The target is an anti-sigma factor antagonist from Bacillaceae.

Target sequence: MIHFSTKEENERLEVTFEGDLDIDSTEVIGEQLLPLMGKYKSVLINFEQVPFVDSSGIGLLLDMVQTLGEAGTDVTISHVQKDVQDVFELLQIPDILGEGVVI

Starting nanobody, numbered sequentially along its chain: QVQLVETGGGLVQPGGSLRLSCTASGFTFDDFFEHWVRQAPGKGLEWLSGILNIRGYTFYADSVKGRFTISRDNAKNTLYLQMNSLQPDDTAVYFCAKVRLSRKTGPQLYWGQGTQVTVSS

Backbone model:
Amino acid sequence: MIHFSTKEENERLEVTFEGDLDIDSTEVIGEQLLPLMGKYKSVLINFEQVPFVDSSGIGLLLDMVQTLGEAGTDVTISHVQKDVQDVFELLQIPDILGEGVVI
Amino acid sequence: QVQLVETGGGLVQPGGSLRLSCTASGFTFDDFFEHWVRQAPGKGLEWLSGILNIRGYTFYADSVKGRFTISRDNAKNTLYLQMNSLQPDDTAVYFCAKVRLSRKTGPQLYWGQGTQVTVSS
Repeated sequence: MIHFSTKEENERLEVTFEGDLDIDSTEVIGEQLLPLMGKYKSVLINFEQVPFVDSSGIGLLLDMVQTLGEAGTDVTISHVQKDVQDVFELLQIPDILGEGVVI
Repeated sequence: QVQLVETGGGLVQPGGSLRLSCTASGFTFDDFFEHWVRQAPGKGLEWLSGILNIRGYTFYADSVKGRFTISRDNAKNTLYLQMNSLQPDDTAVYFCAKVRLSRKTGPQLYWGQGTQVTVSS
């Protein structure tokens, strides 16, 4: 399950994820994070403390980025750990999310 | 014991169509990501398409977008690749692959033996 902390600066939000991005993260992302992140022009999501993602977690990530993009919020994802980066590359996640989202 | 078996390859004329199948056995249903990959003569592996089984999201390499369609039948535990408008440079051995995500072992990649597709007059 993901826990998060935030740091706000003007119209930018920094979100630090901690823990596993999985099915148990559904309420945190859908009910807490999405409404909050949608209020900003840009959001940076720091993955430094995310050691594992599963298929449900990837689905939540794709839904979140798409929903925020449709609302006009630019999303970037940074500091992806090696094991999670390997999953992202195997699944072509950077191409799916679009240029400049995963940095 | 895990096995992936591709079928549906063969000889087809330019502009033709083929549907590849990949049937899995020995798998329990888990968090698998499924892909099609090919290897043309004298070339390396080329990733073509993937599907996220839980959400049904599909994605494609630019080289096949609009011509190939990935799909899955969960009841049959079978992955498909519908290939339309085939051209000679689509000639390759086509493989299905599954990625299982595991916290303990990291991603586990399983491959089939491949099926030959030849596009020629």

All structures and outcomes described here are computational predictions, and none has been measured experimentally.

The substitution P107L, in the binder's CDR3, ranks higher than the starting design. Proline lies against target V87 and L90, whereas leucine touches only L90, and binder V99 loses its own contact with L90. The backbone of binder L101, however, gains hydrogen bonds to target S55, and binder D31 is no longer near the like charge of target D54, so the benefit may be indirect. This variant becomes the reference, the best design so far.

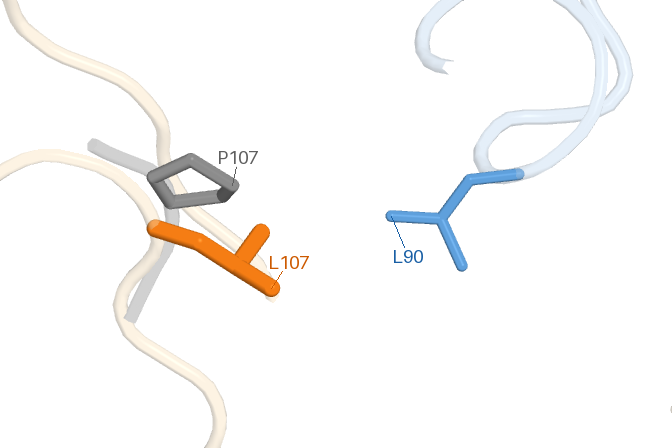
P107L beside target L90, with the old side chain in gray, the new one in orange and the target in blue. These views use one predicted model apiece and draw its polar contacts as dashes; the text follows the consensus of the predictions, so the two can differ.

R55G+T105E, spanning CDR2 and CDR3, comes out behind in the prediction and is set aside. Glycine gives up the arginine's salt bridge to target D63, and binder Y57 loses its hydrogen bond to the same aspartate. Position 105 has no lasting contact in either form, which points toward R55G as the cause without isolating it.

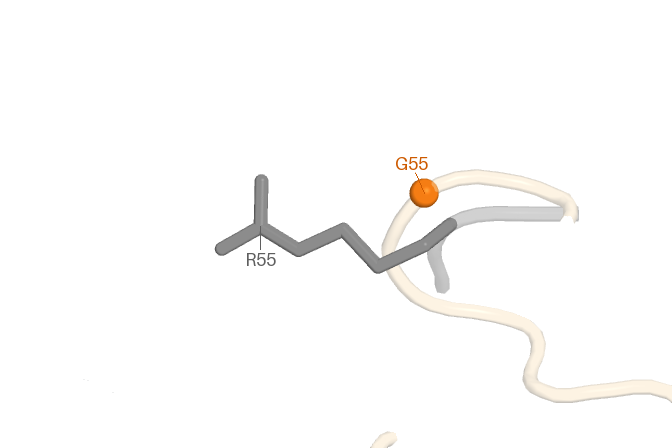
R55G, with no target residue near enough to be shown.

F33V+S102I ranks far lower than the reference. In CDR1, F33 fits against target S55, I58, L91 and I93, while S102 in CDR3 only grazes target F52 and D54. The variant cannot be placed reliably on the target, so the share of each substitution is unknown.

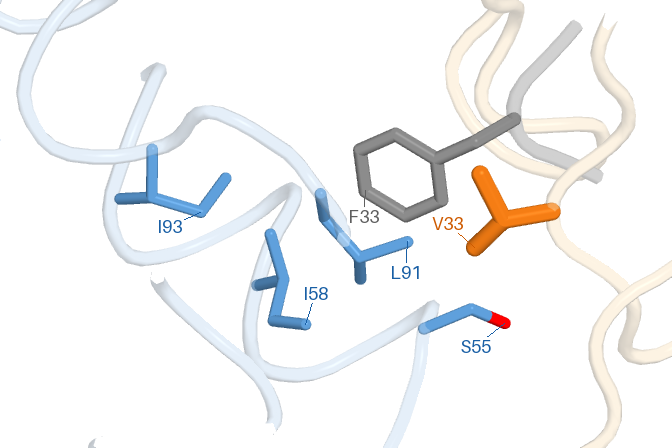
F33V with target S55, I58, L91 and I93.

I54V, which shortens a CDR2 side chain by one carbon, is superior by the score. Neither residue touches the target consistently, and the contacts do not explain the gain. The reference now carries P107L+I54V.

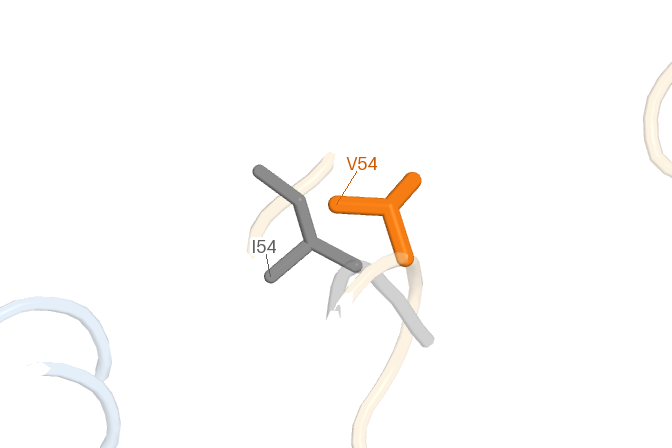
I54V, with no target residue within drawing range.

F33G+R55G is predicted to destabilize the complex greatly. It removes both the ring that meets target S55, I58 and L91 and the arginine that pairs with target D63 and hydrogen-bonds to the backbone of target G59. No dependable binding geometry emerges, plausibly because nonpolar and polar anchors disappear together.

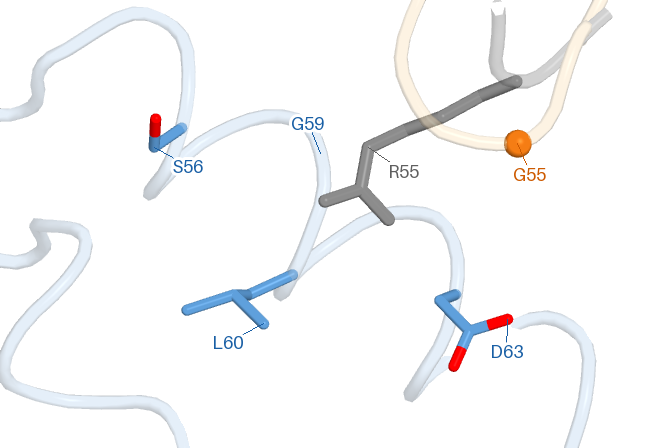
R55G with target S56, G59, L60 and D63.

With L101I in CDR3, the design ranks about level with the reference. Isoleucine keeps the contacts with target D54 and V87 and adds target F52, while the backbone hydrogen bonds to target S55 persist. Either aliphatic isomer appears to suit the site, and the reference retains leucine.

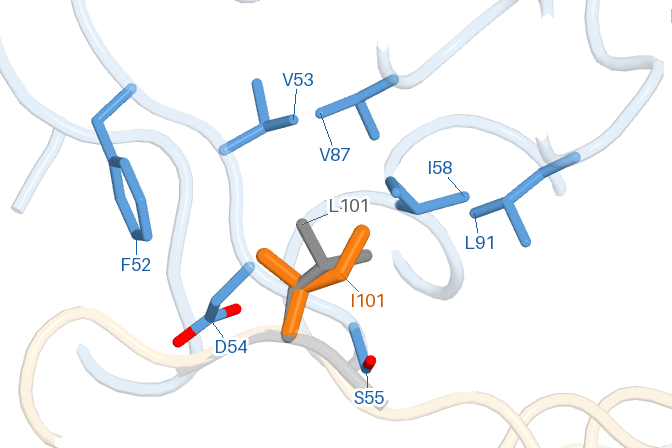
L101I among target residues including F52, D54, S55 and V87.

R103F, also in CDR3, is far inferior by the score. Phenylalanine still rests on target F52 but cannot reproduce the arginine's salt bridge to target D20. Nonpolar contact alone seems a poor replacement for that charge pair.

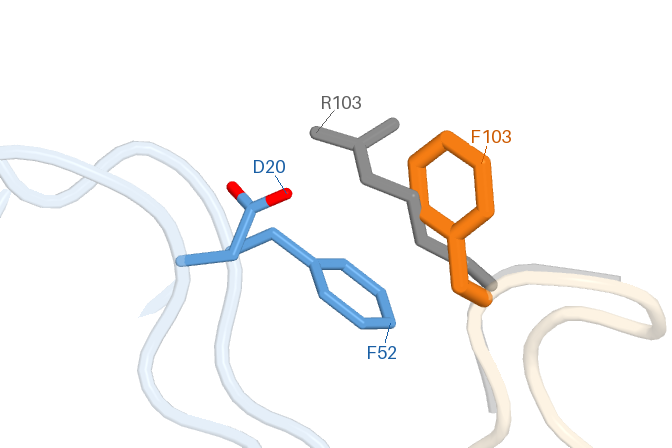
R103F with target D20 and F52.

The single substitution R55N ranks far worse. Asparagine is polar but short and neutral, and it maintains none of the arginine's interactions with target G59 and D63. Binder D31 and F33 also lose contact with target S55, suggesting that R55 helps seat the binder beyond its own loop.

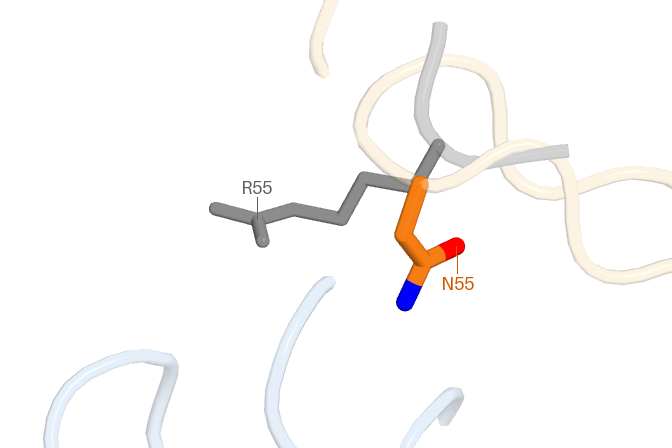
R55N, with no target residue close enough to appear.

S102G comes out far behind in the prediction. Like serine, glycine only skims target F52 and D54, but binder D31 and F33 part from target S55. New contacts, including a salt bridge from binder R103 to target D22, do not compensate. Serine may help hold CDR3 in shape, although its own target contacts offer no explanation.

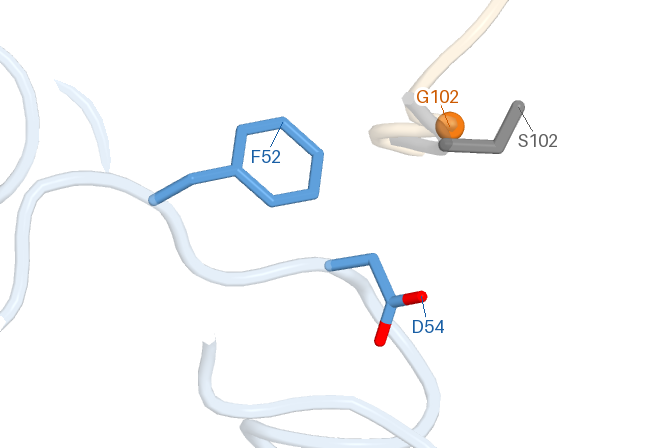
S102G near target F52 and D54.

In CDR2, R55A+F59P ranks much lower than the reference. Alanine scarcely reaches target G59 and D63 and forms no salt bridge. Proline keeps the phenylalanine's contact with target I96 but loses target Q92 and D95. The result agrees with the earlier losses of R55, though proline's constrained backbone could also contribute.

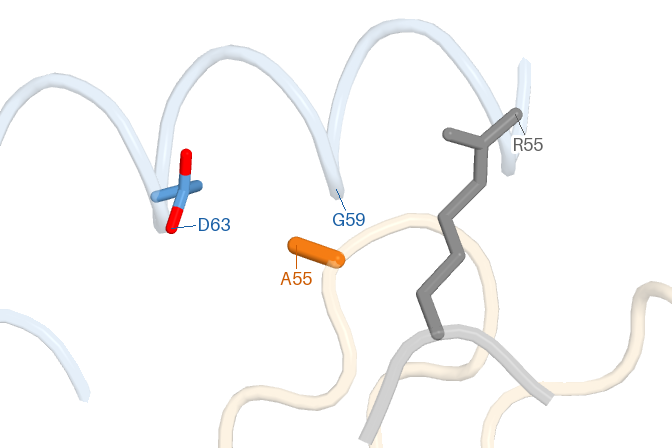
R55A facing target G59 and D63.

On its own, F33G is predicted to destabilize the complex severely. Glycine vacates the surface formed by target S55, I58 and L91, and neighboring binder F32 takes up those contacts. Binder D31 meanwhile loses target S55, so recruiting the adjacent ring probably requires a costly rearrangement of CDR1.

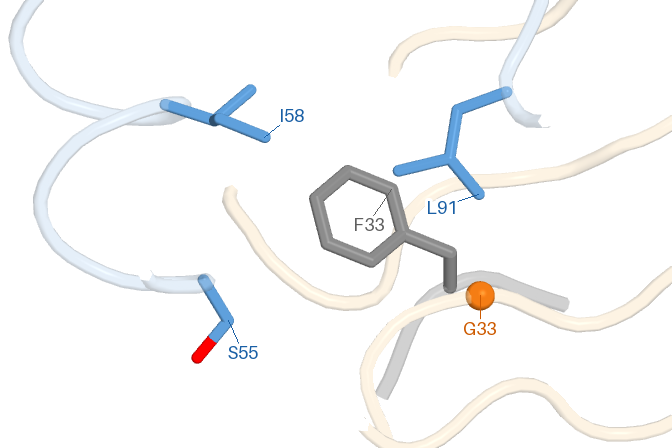
F33G with target S55, I58 and L91.

D31H+R103L is inferior by the score, and by a wide margin. In the reference, binder D31 hydrogen-bonds through its backbone to target S55, and binder R103 pairs with target D20. The variant's placement is too uncertain to interpret. Losing the positive charge is a likely cause, given R103F, but the histidine's effect cannot be separated.

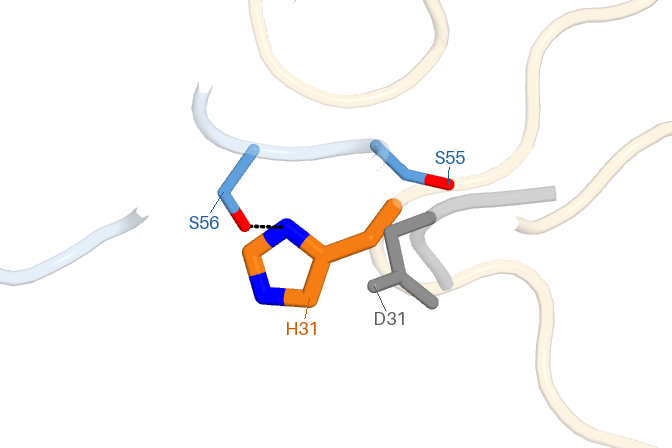
D31H beside target S55 and S56.

H35F+F59R falls far behind in the prediction. In CDR1, phenylalanine turns the histidine's glancing approach to target L91 into a firm contact. At position 59, arginine retains target I96 but loses target Q92 and D95, forming no salt bridge with the latter despite its complementary charge. Either substitution could be responsible.

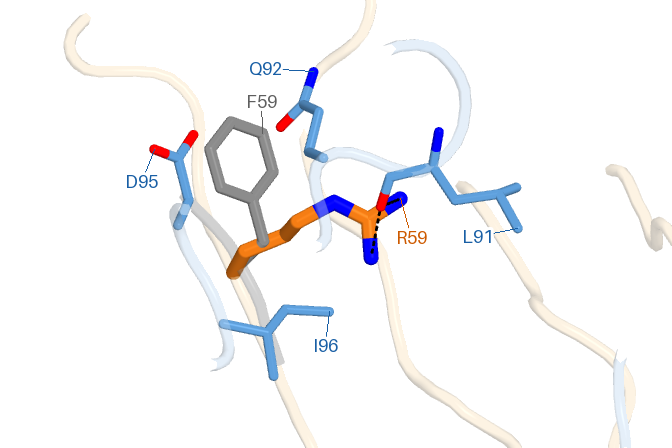
F59R with target L91, Q92, D95 and I96.

For Y57E+R100H, the ranking is far worse, and no trustworthy complex is predicted. Y57 in CDR2 spans target L62, D63, Q66 and I96, hydrogen-bonding to D63 and Q66, whereas R100 in CDR3 merely brushes target S55. Glutamate would remove the aromatic surface and bring a negative charge toward target D63, a plausible penalty that this pair does not isolate.

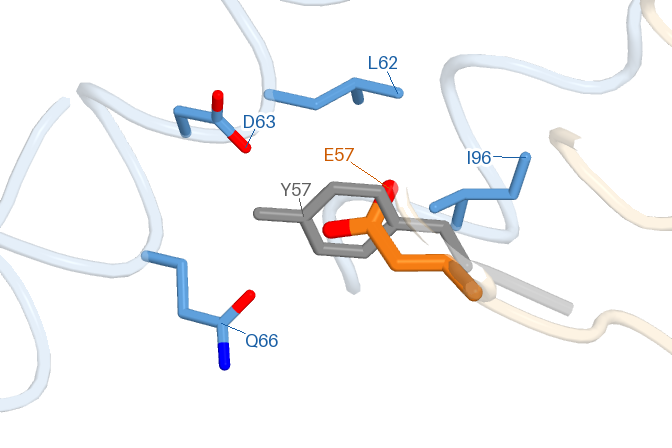
Y57E overlaid on the reference complex, with target L62, D63, Q66 and I96.

F32L+L101I comes out ahead in the prediction. Position 32 in CDR1 has no persistent target contact before or after, while I101 again adds target F52 and preserves the backbone bonds to target S55. Binder D31 gains a hydrogen bond to target S56, and binder F33 reaches target I93. Since L101I alone is neutral, the gain seems to require F32L, perhaps through an adjustment of CDR1, although the two may cooperate. Both enter the reference.

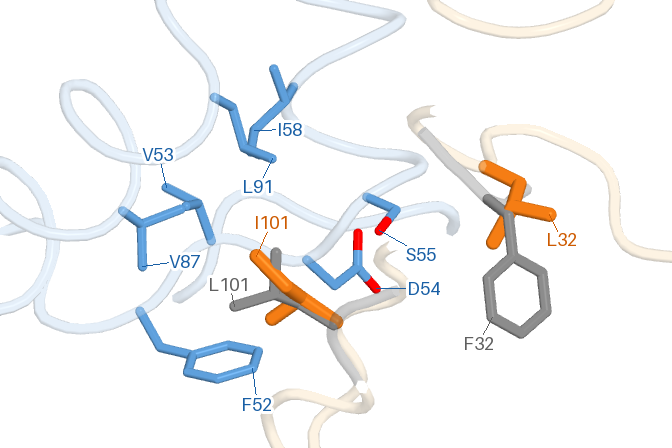
F32L+L101I, with target residues including F52, D54, S55, I58 and V87.

Against this reference, R103I ranks far lower. Isoleucine touches target D20, D22 and F52, but offers the two carboxylates only hydrocarbon. As with phenylalanine, the missing salt bridge to target D20 is the likely cost.

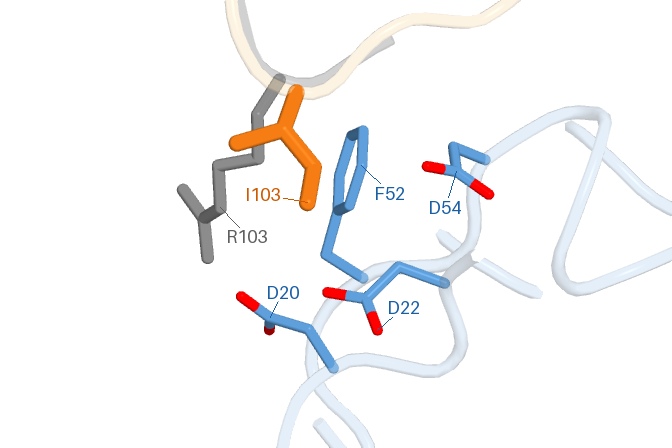
R103I with target D20, D22, F52 and D54.

F33I is predicted to destabilize the complex markedly. Isoleucine keeps target S55 and I58 but not L91 or I93, and binder D31 loses its hold on target S55 and S56. Hydrophobicity alone appears insufficient here without the reach and shape of the ring.

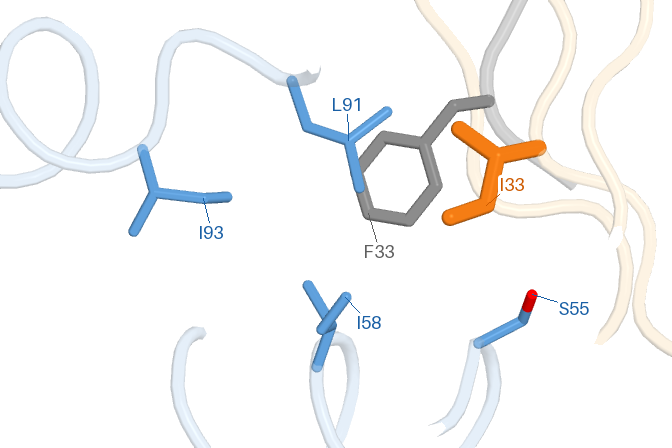
F33I with target S55, I58, L91 and I93.

The best design overall is F32L+I54V+L101I+P107L. It ranks far higher than the starting nanobody, and its interface is predicted with moderate confidence.

Final sequence: QVQLVETGGGLVQPGGSLRLSCTASGFTFDDLFEHWVRQAPGKGLEWLSGILNVRGYTFYADSVKGRFTISRDNAKNTLYLQMNSLQPDDTAVYFCAKVRISRKTGLQLYWGQGTQVTVSS

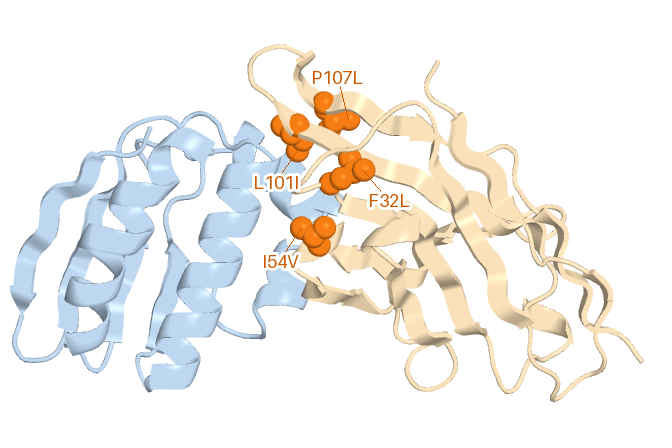
The final complex, with the target in pale blue, the binder in pale orange and the substituted side chains as orange spheres.

Against this target, the predictions favor a nonpolar center supported by charge pairs. Binder position 33 calls for phenylalanine against target I58, L91 and I93, and positions 55 and 103 for arginines that reach target D63 and D20, respectively. Position 101 accepts leucine or isoleucine, with its backbone bonded to target S55, and leucine is preferred to proline at 107, beside target L90. Binder D31 and the aromatic Y57 and F59 also appear worth keeping, although that evidence comes only from paired substitutions.

Away from direct contact, the predictions favor valine at binder position 54 and, alongside I101, leucine at 32. They disfavor neutral replacements for either interface arginine, smaller side chains at 33, and glycine in place of S102, even when such changes create new contacts elsewhere.